The binder covers one face of a long helix in the transcription elongation factor GreA. A phenylalanine and two methionines form a greasy stripe along this face, with charged and polar side chains lining its edges and both ends.

The target sequence is: MSFNNNQSYITKGGLIKLKNELNDLINVERKKIAERIQEAKELGDLSENAEYATAKEEQSFLEMRIMEIDSVIKNAVLIDEQSPSKNIVNVGSTVRFEDEAGQMREYQIVGSREADPCAGKISNESPIGRAFLGKKIGETVEFQAPKGAVKFKILDIN

The starting design, an 84-residue minibinder, is: GESEEEKKERFQKLARRLINPLLSNVQNALEYDDEEERDEAYEYLKKQGEEFKKQMEEFKEYVDDEIEELYEKFKKYLEKLKNR

Co-folded model of the target and the binder:
Amino acid sequence: MSFNNNQSYITKGGLIKLKNELNDLINVERKKIAERIQEAKELGDLSENAEYATAKEEQSFLEMRIMEIDSVIKNAVLIDEQSPSKNIVNVGSTVRFEDEAGQMREYQIVGSREADPCAGKISNESPIGRAFLGKKIGETVEFQAPKGAVKFKILDIN
Amino acid sequence: GESEEEKKERFQKLARRLINPLLSNVQNALEYDDEEERDEAYEYLKKQGEEFKKQMEEFKEYVDDEIEELYEKFKKYLEKLKNR
């Protein structure tokens, strides 16, 4: 059984996207919120007090988001966008499989920051993602879902 | 509009996503053999911990016992890292 020690698996493209977001938060959004706070302080009534409180809360969430992205970047482990030829599911792999209804489906296993279930991008930290990691073509993947055990059969790995 | 309960839940989720990696990182840094790497990790983690504390104070009414316990544990390991 493998486990993660808070490493963030990410593609090169995903890392660039995060670095761009971080830059925007630090150089654009941080300045905007600082200006809002200053303007709220220069008013002089009960309305200014509420606007100041709201702006301070947004500033705090902004700083927490900056901390989060910085942490992800600091702990990032780059994965090769060109999948290994070993035919083993890894982070970055695109997996075609047969679900329990017999229908063919496709997921890409990605880092949690890149996850988008509606686009078929499943986090490596999700129950489904963890169940796929390390599996080979032809293997049956089993994982626990809220409604019970679910089984998928791997047809292809790219 | 975000309700007070929705804001509290959003804060708590984000706080856990911040403090858990910090705790893991300080624990891992205690295992570094190289003194320079330990010193660099200490300075980074110290700054991140101070910023996390600042955000906890801003939302102190939303901080639950688990988040506070995790932060105290992080501080304990950070002191160990400093003294290595």

All the structures and binding effects here come from computation, and none has been measured. At the outset, binder F11, L14 and L18 on the first helix cover the stripe of target F61, M64 and M67, while the second helix runs alongside. Each step makes one or more swaps in the best design so far, which I call the reference.

We begin with S24H+N25L+Y44E. Binder S24 grazes target N5 and N6, N25 grazes target N75, and Y44, on the second helix, hydrogen-bonds to target D70 and leans on K74. With the reference as the baseline, these swaps lower predicted affinity. H24 and L25 make only glancing contact, and E44 forms a salt bridge with target K74. That bridge may be poor compensation for the tyrosine's contacts, though the swaps cannot be judged separately.

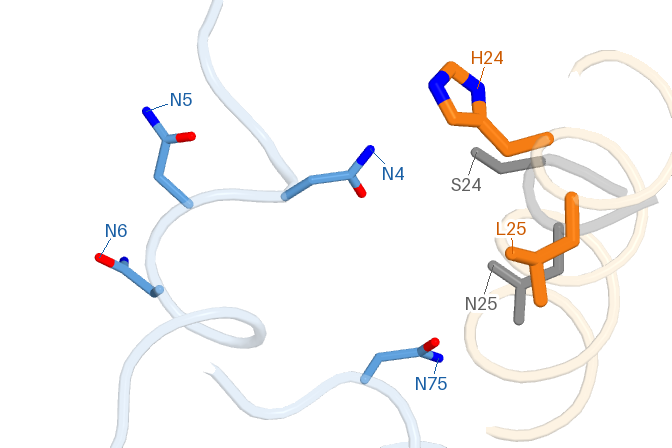
S24H and N25L near target N4, N5, N6 and N75, with old side chains gray, new ones orange and target residues blue. The close-ups each come from a single predicted structure, whose polar contacts are dashed; only those that persist from model to model count as bonds in the text.

Next is F11W+L22V, both on the first helix. F11 rests on target F61 and M64, while L22 just reaches target M67. Scoring suggests poorer predicted binding. W11 keeps both partners and adds a hydrogen bond to target S60, and V22 makes no lasting contact. The contacts do not readily explain the loss.

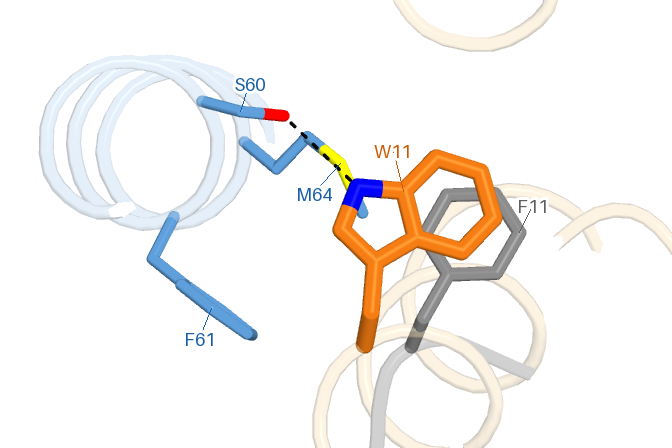
F11W with target S60, F61 and M64.

In R10W+N25A+E58D, the outgoing arginine lies against target F61, the asparagine skims target N75, and the glutamate sits on target S60. Relative to the reference, the modelled interaction is far weaker. The variant has no reliable placement on the target, so there are no new contacts to read and no single swap to blame.

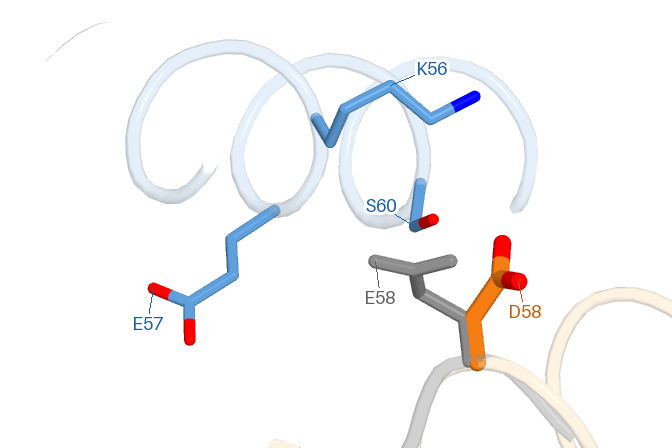
Binder E58D with target K56, E57 and S60.

L18N+L22F changes neighbouring turns of the first helix. L18 nestles among target M64, M67 and E68, with L22 at the fringe of that patch. This variant is predicted to be a much worse binder than the reference, and its bound position is uncertain. A short polar asparagine probably covers the methionines poorly, although the bulk of F22 could also contribute.

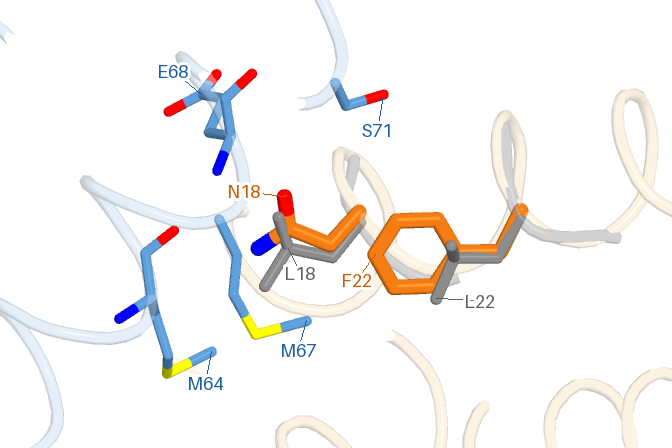
L18N and L22F with target M64, M67, E68 and S71.

N20F+E51W alters both helices. N20 has no regular partner on the target, while E51 touches target M67 and sits near the like charge of target E63. Computed affinity falls below that of the reference. F20 stays out of the interface, and W51 removes the charge conflict and covers target M64 and M67. That looks attractive, but binder Q55 loses its hydrogen bond to target S60, so the large ring may be disturbing its neighbours.

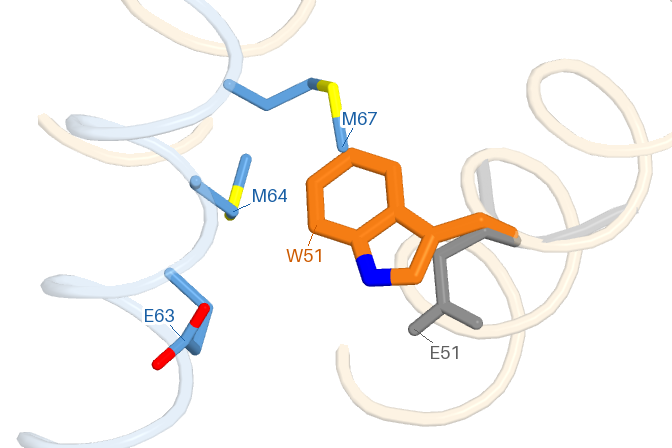
E51W with target E63, M64 and M67.

Now take R10Q+F11Y+Y44F. R10 and F11 share target F61, F11 also meets target M64, and Y44 engages target D70 and K74. Scoring points to much poorer predicted binding, and no dependable complex emerges. Adding or removing a ring hydroxyl looks modest, but these swaps touch both the stripe and its polar flank, and either could account for the drop.

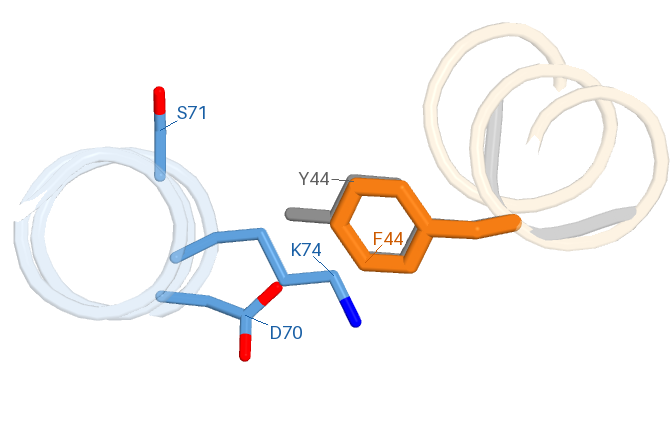
Y44F with target D70, S71 and K74.

P21I+N25H+Q48F replaces residues that only brush the target: P21 at S71, N25 at N75, and Q48 at M67 and D70. Relative to the reference, the predicted interaction is stronger, and this design becomes the new reference. The binder shifts, setting I21 against target E68, S71 and V72, H25 against target K74 and N75, and F48 against target M67 and D70. Binder R10 also gains a salt bridge to target E58. The new side chains plausibly fill loose space, and losing proline may steady the first helix, but the credit belongs to the set.

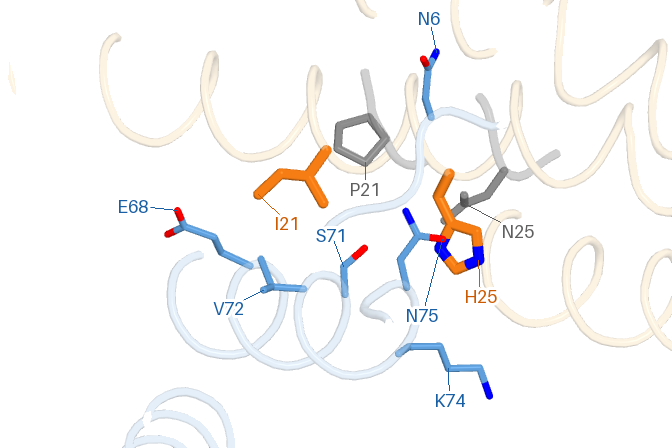
N25H and P21I with target N6, E68, S71, V72, K74 and N75.

On that background comes Y44I+F59E. Y44 now hydrogen-bonds to the target's D70 side chain and the backbone of D70 and S71, while F59, in a loop, lies on target E57 and S60. The variant is expected to bind far worse than the reference, and it finds no convincing docked position. Isoleucine cannot make the tyrosine's hydrogen bonds, and E59 would put an acid beside target E57, so either swap could be costly.

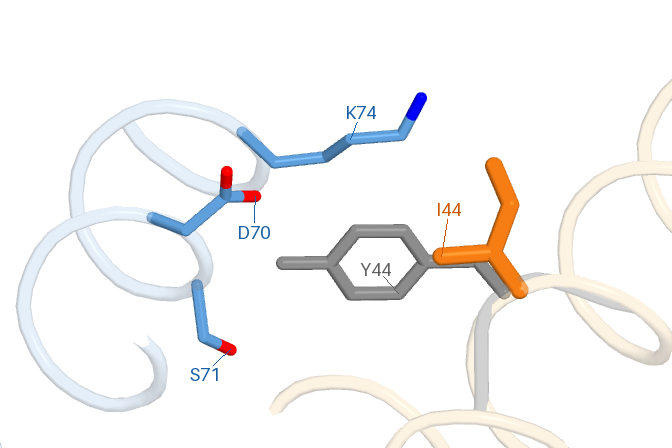
Y44I with target D70, S71 and K74.

H25D is a single swap of the histidine resting on target K74 and N75. Taking the reference as the baseline, it sharply lowers predicted affinity and leaves the binding geometry unresolved. One might expect aspartate to pair with the lysine, but it probably lacks the ring's reach and packing surface, and it adds negative charge near an already acidic helix.

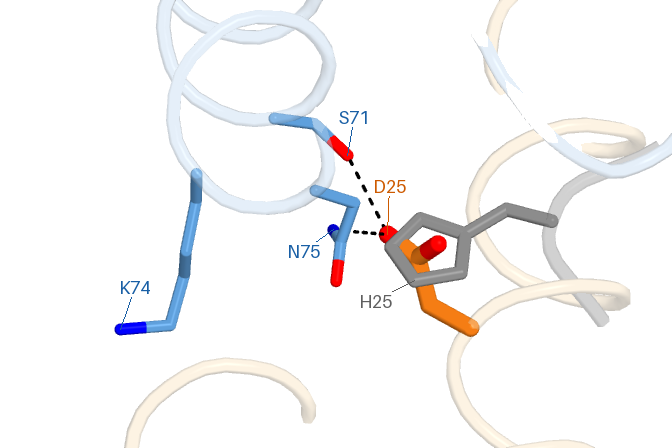
H25D with target S71, K74 and N75.

In L18I+Y32H, the leucine contacts target M64, M67 and E68, and the loop tyrosine hardly reaches target N75. Scoring suggests essentially unchanged predicted binding, so the reference stands. I18 keeps the same partners, H32 sits clear of the target, and some contacts elsewhere are traded. The methionines seem to accept another aliphatic side chain of the same size.

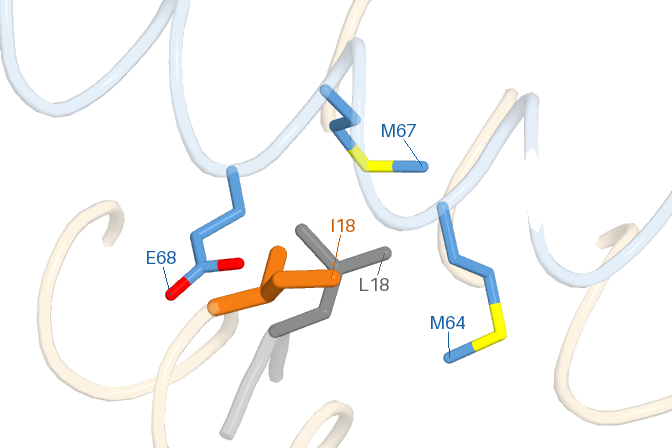
L18I with target M64, M67 and E68.

L14I+L22E acts on the first helix, where L14 presses on target M64 and L22 now grazes target S71. The modelled interaction is about as strong as that of the reference, and neither swap is kept. I14 contacts target M64 and E68, and E22 hydrogen-bonds to target S71 and N75. Losses elsewhere, including the bridge from binder R10 to target E58, may cancel those gains.

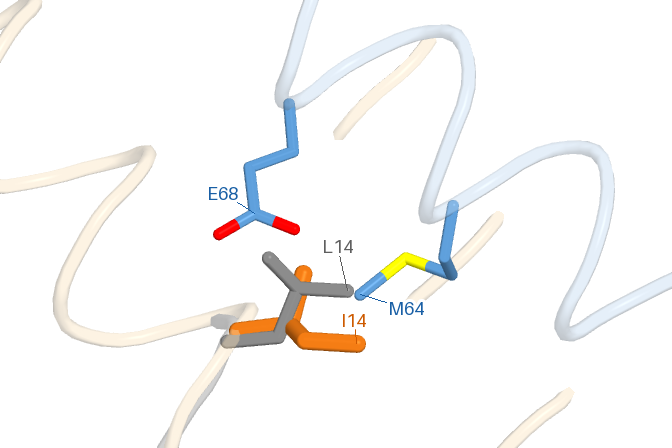
L14I with target M64 and E68.

Y44F alone removes just the hydroxyl from the residue that bonds to target D70 and S71 and lies against K74. The result is a far worse predicted binder than the reference, with no trustworthy bound arrangement. Since the ring remains, the hydroxyl's hydrogen bonds are the likely missing piece. This fits the isoleucine variant, and the earlier glutamate may have stayed docked because it offered a polar link of its own.

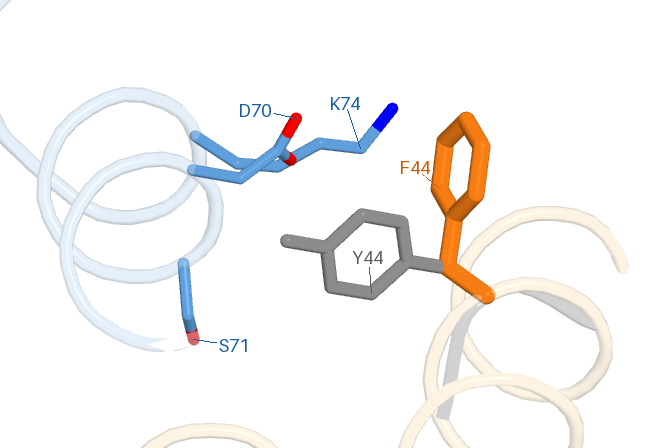
Y44F beside target D70, S71 and K74.

E2L+R17M removes two charges. Binder E2 sits near the like-charged target E58, and R17 lies along target E68 in a salt bridge, close to the positive target R65. Against the reference, computed affinity drops steeply, and the binder cannot be placed with confidence. I suspect that losing the bridge outweighs any relief from repulsion, though R17M is not tested alone.

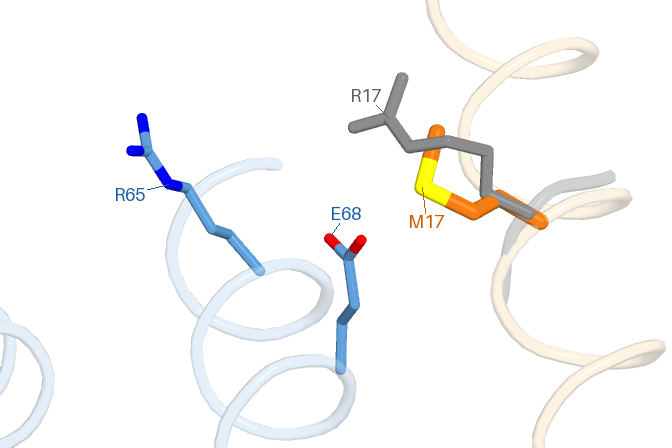
R17M with target R65 and E68.

Y44F+F48M pairs the loss of the hydroxyl at target D70 and S71 with replacement of the ring covering target M67 and D70. The calculation suggests much poorer binding and gives no well-defined complex. Y44F is enough to do that by itself, so we learn only that methionine at binder position 48 does not rescue it.

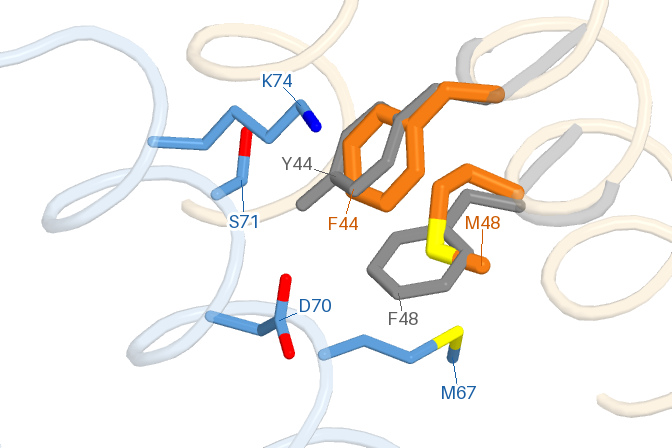
Y44F and F48M with target M67, D70, S71 and K74.

With L14Q+F52L we return to the stripe, where L14 sits on target M64 and F52, on the second helix, lightly touches target M67. Relative to the reference, the predicted interaction is stronger, and both swaps are carried forward. Q14 lies against target F61 and M64 and hydrogen-bonds to the F61 backbone, while L52 remains marginal. Binder H25 gains a hydrogen bond to target S71, and binder E58 a salt bridge to target K56. Glutamine may suit this spot because its stem packs while its amide bonds, but its share of the gain is not isolated.

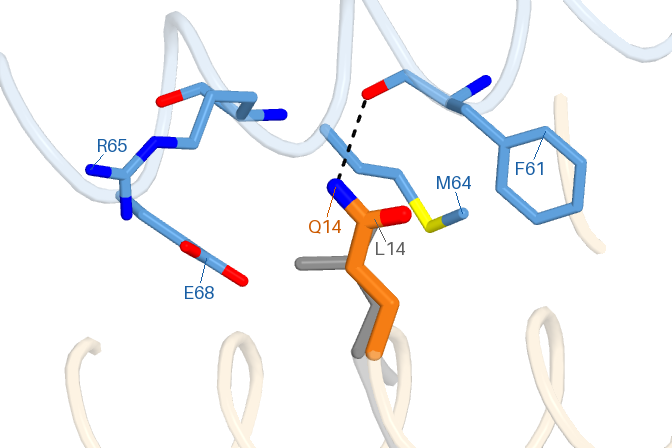
L14Q with target F61, M64, R65 and E68.

In L22T+Y62N, the leucine skims target S71 and the loop tyrosine hydrogen-bonds to target E57. This variant is modelled as a worse binder than the reference. T22 is just as peripheral, N62 has no stable partner, and binder Y44 loses its bond to the backbone of target D70. The lost hydrogen bonds are a plausible cause.

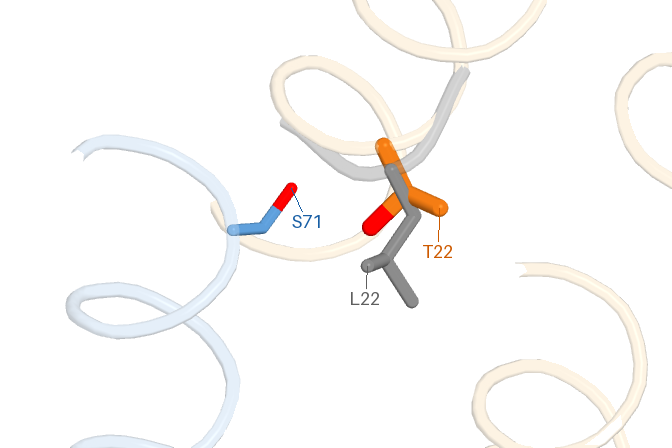
L22T with target S71.

K7N+R17K+H25L runs along the first helix. K7 and R17 form salt bridges with target E57 and E68 respectively, and H25 bonds to target S71 while resting on K74 and N75. With the reference as the baseline, predicted affinity is much lower. N7 hydrogen-bonds to target E57 in place of the bridge, K17 keeps its bridge, and L25 touches target S71 and N75 without a hydrogen bond. Binder F11 also loses target F61, so weaker polar links at both ends may be loosening the middle.

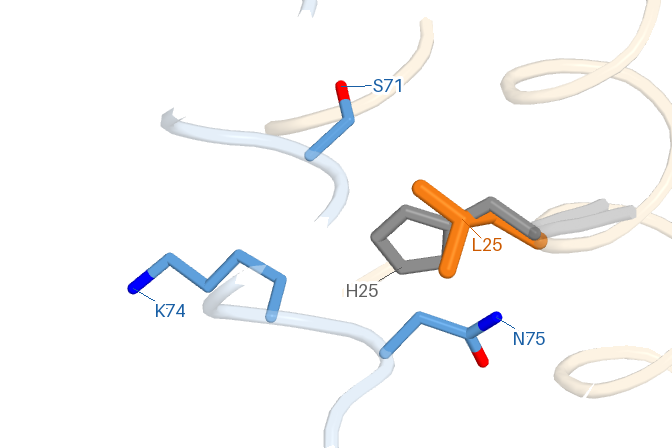
H25L with target S71, K74 and N75.

Q55I changes a second-helix residue that lies against target S60 and hydrogen-bonds to it. Scoring suggests better predicted binding, and the swap is kept. I55 gives up the serine and settles on target M64. Since this swap stands alone, the gain is its own, and I infer that nonpolar cover for the methionine is worth more than a hydrogen bond at the edge.

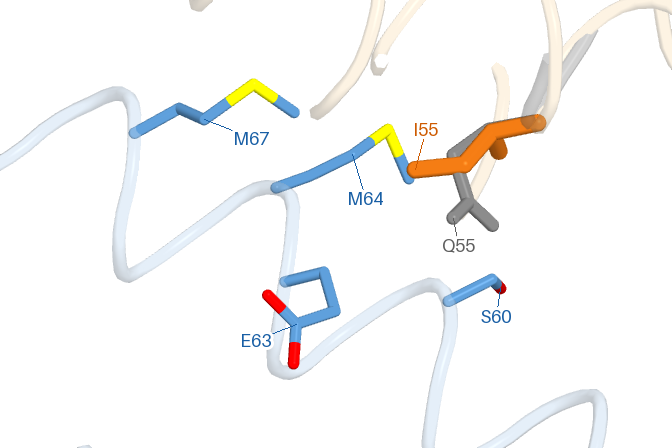
Q55I with target S60, E63, M64 and M67.

The best design overall carries L14Q+P21I+N25H+Q48F+F52L+Q55I. It is predicted to bind far better than the starting design, with a confidently modelled interface.

Its sequence is: GESEEEKKERFQKQARRLINILLSHVQNALEYDDEEERDEAYEYLKKFGEELKKIMEEFKEYVDDEIEELYEKFKKYLEKLKNR

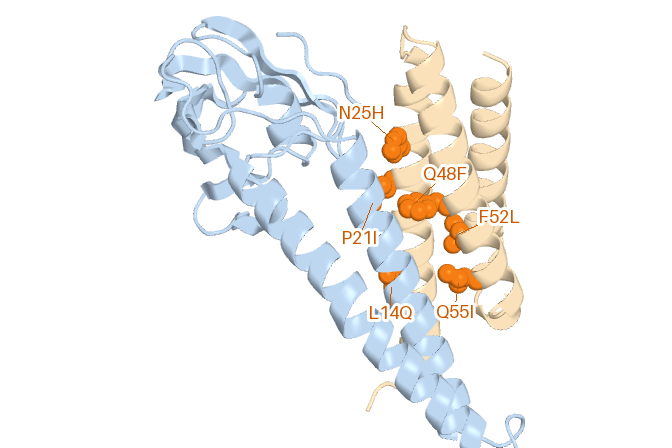
The whole final complex, with the target pale blue, the binder pale orange and side chains that differ from the start as orange spheres.

For this target, the predictions favor nonpolar cover over F61, M64 and M67, supplied by rings at binder positions 11 and 48 and medium aliphatic side chains at 18 and 55. Binder I21 extends the cover to target V72, and position 14 accommodates a glutamine that both packs and bonds to the backbone. At one end, they favor binder Y44, hydrogen-bonded to target D70 and S71, and binder H25 against target S71, K74 and N75. These two and I55 have the clearest support, because single swaps test them.

Grouped swaps argue more tentatively for keeping positive residues at binder positions 7 and 17, opposite target E57 and E68, along with binder R10, F59 and Y62. The predictions most clearly disfavor removing the hydroxyl at binder position 44 or putting aspartate at 25. With less certainty, they also disfavor a short polar residue at 18, an acid at 59, and tryptophan at 10, 11 or 51, even where the larger ring appears to add contact.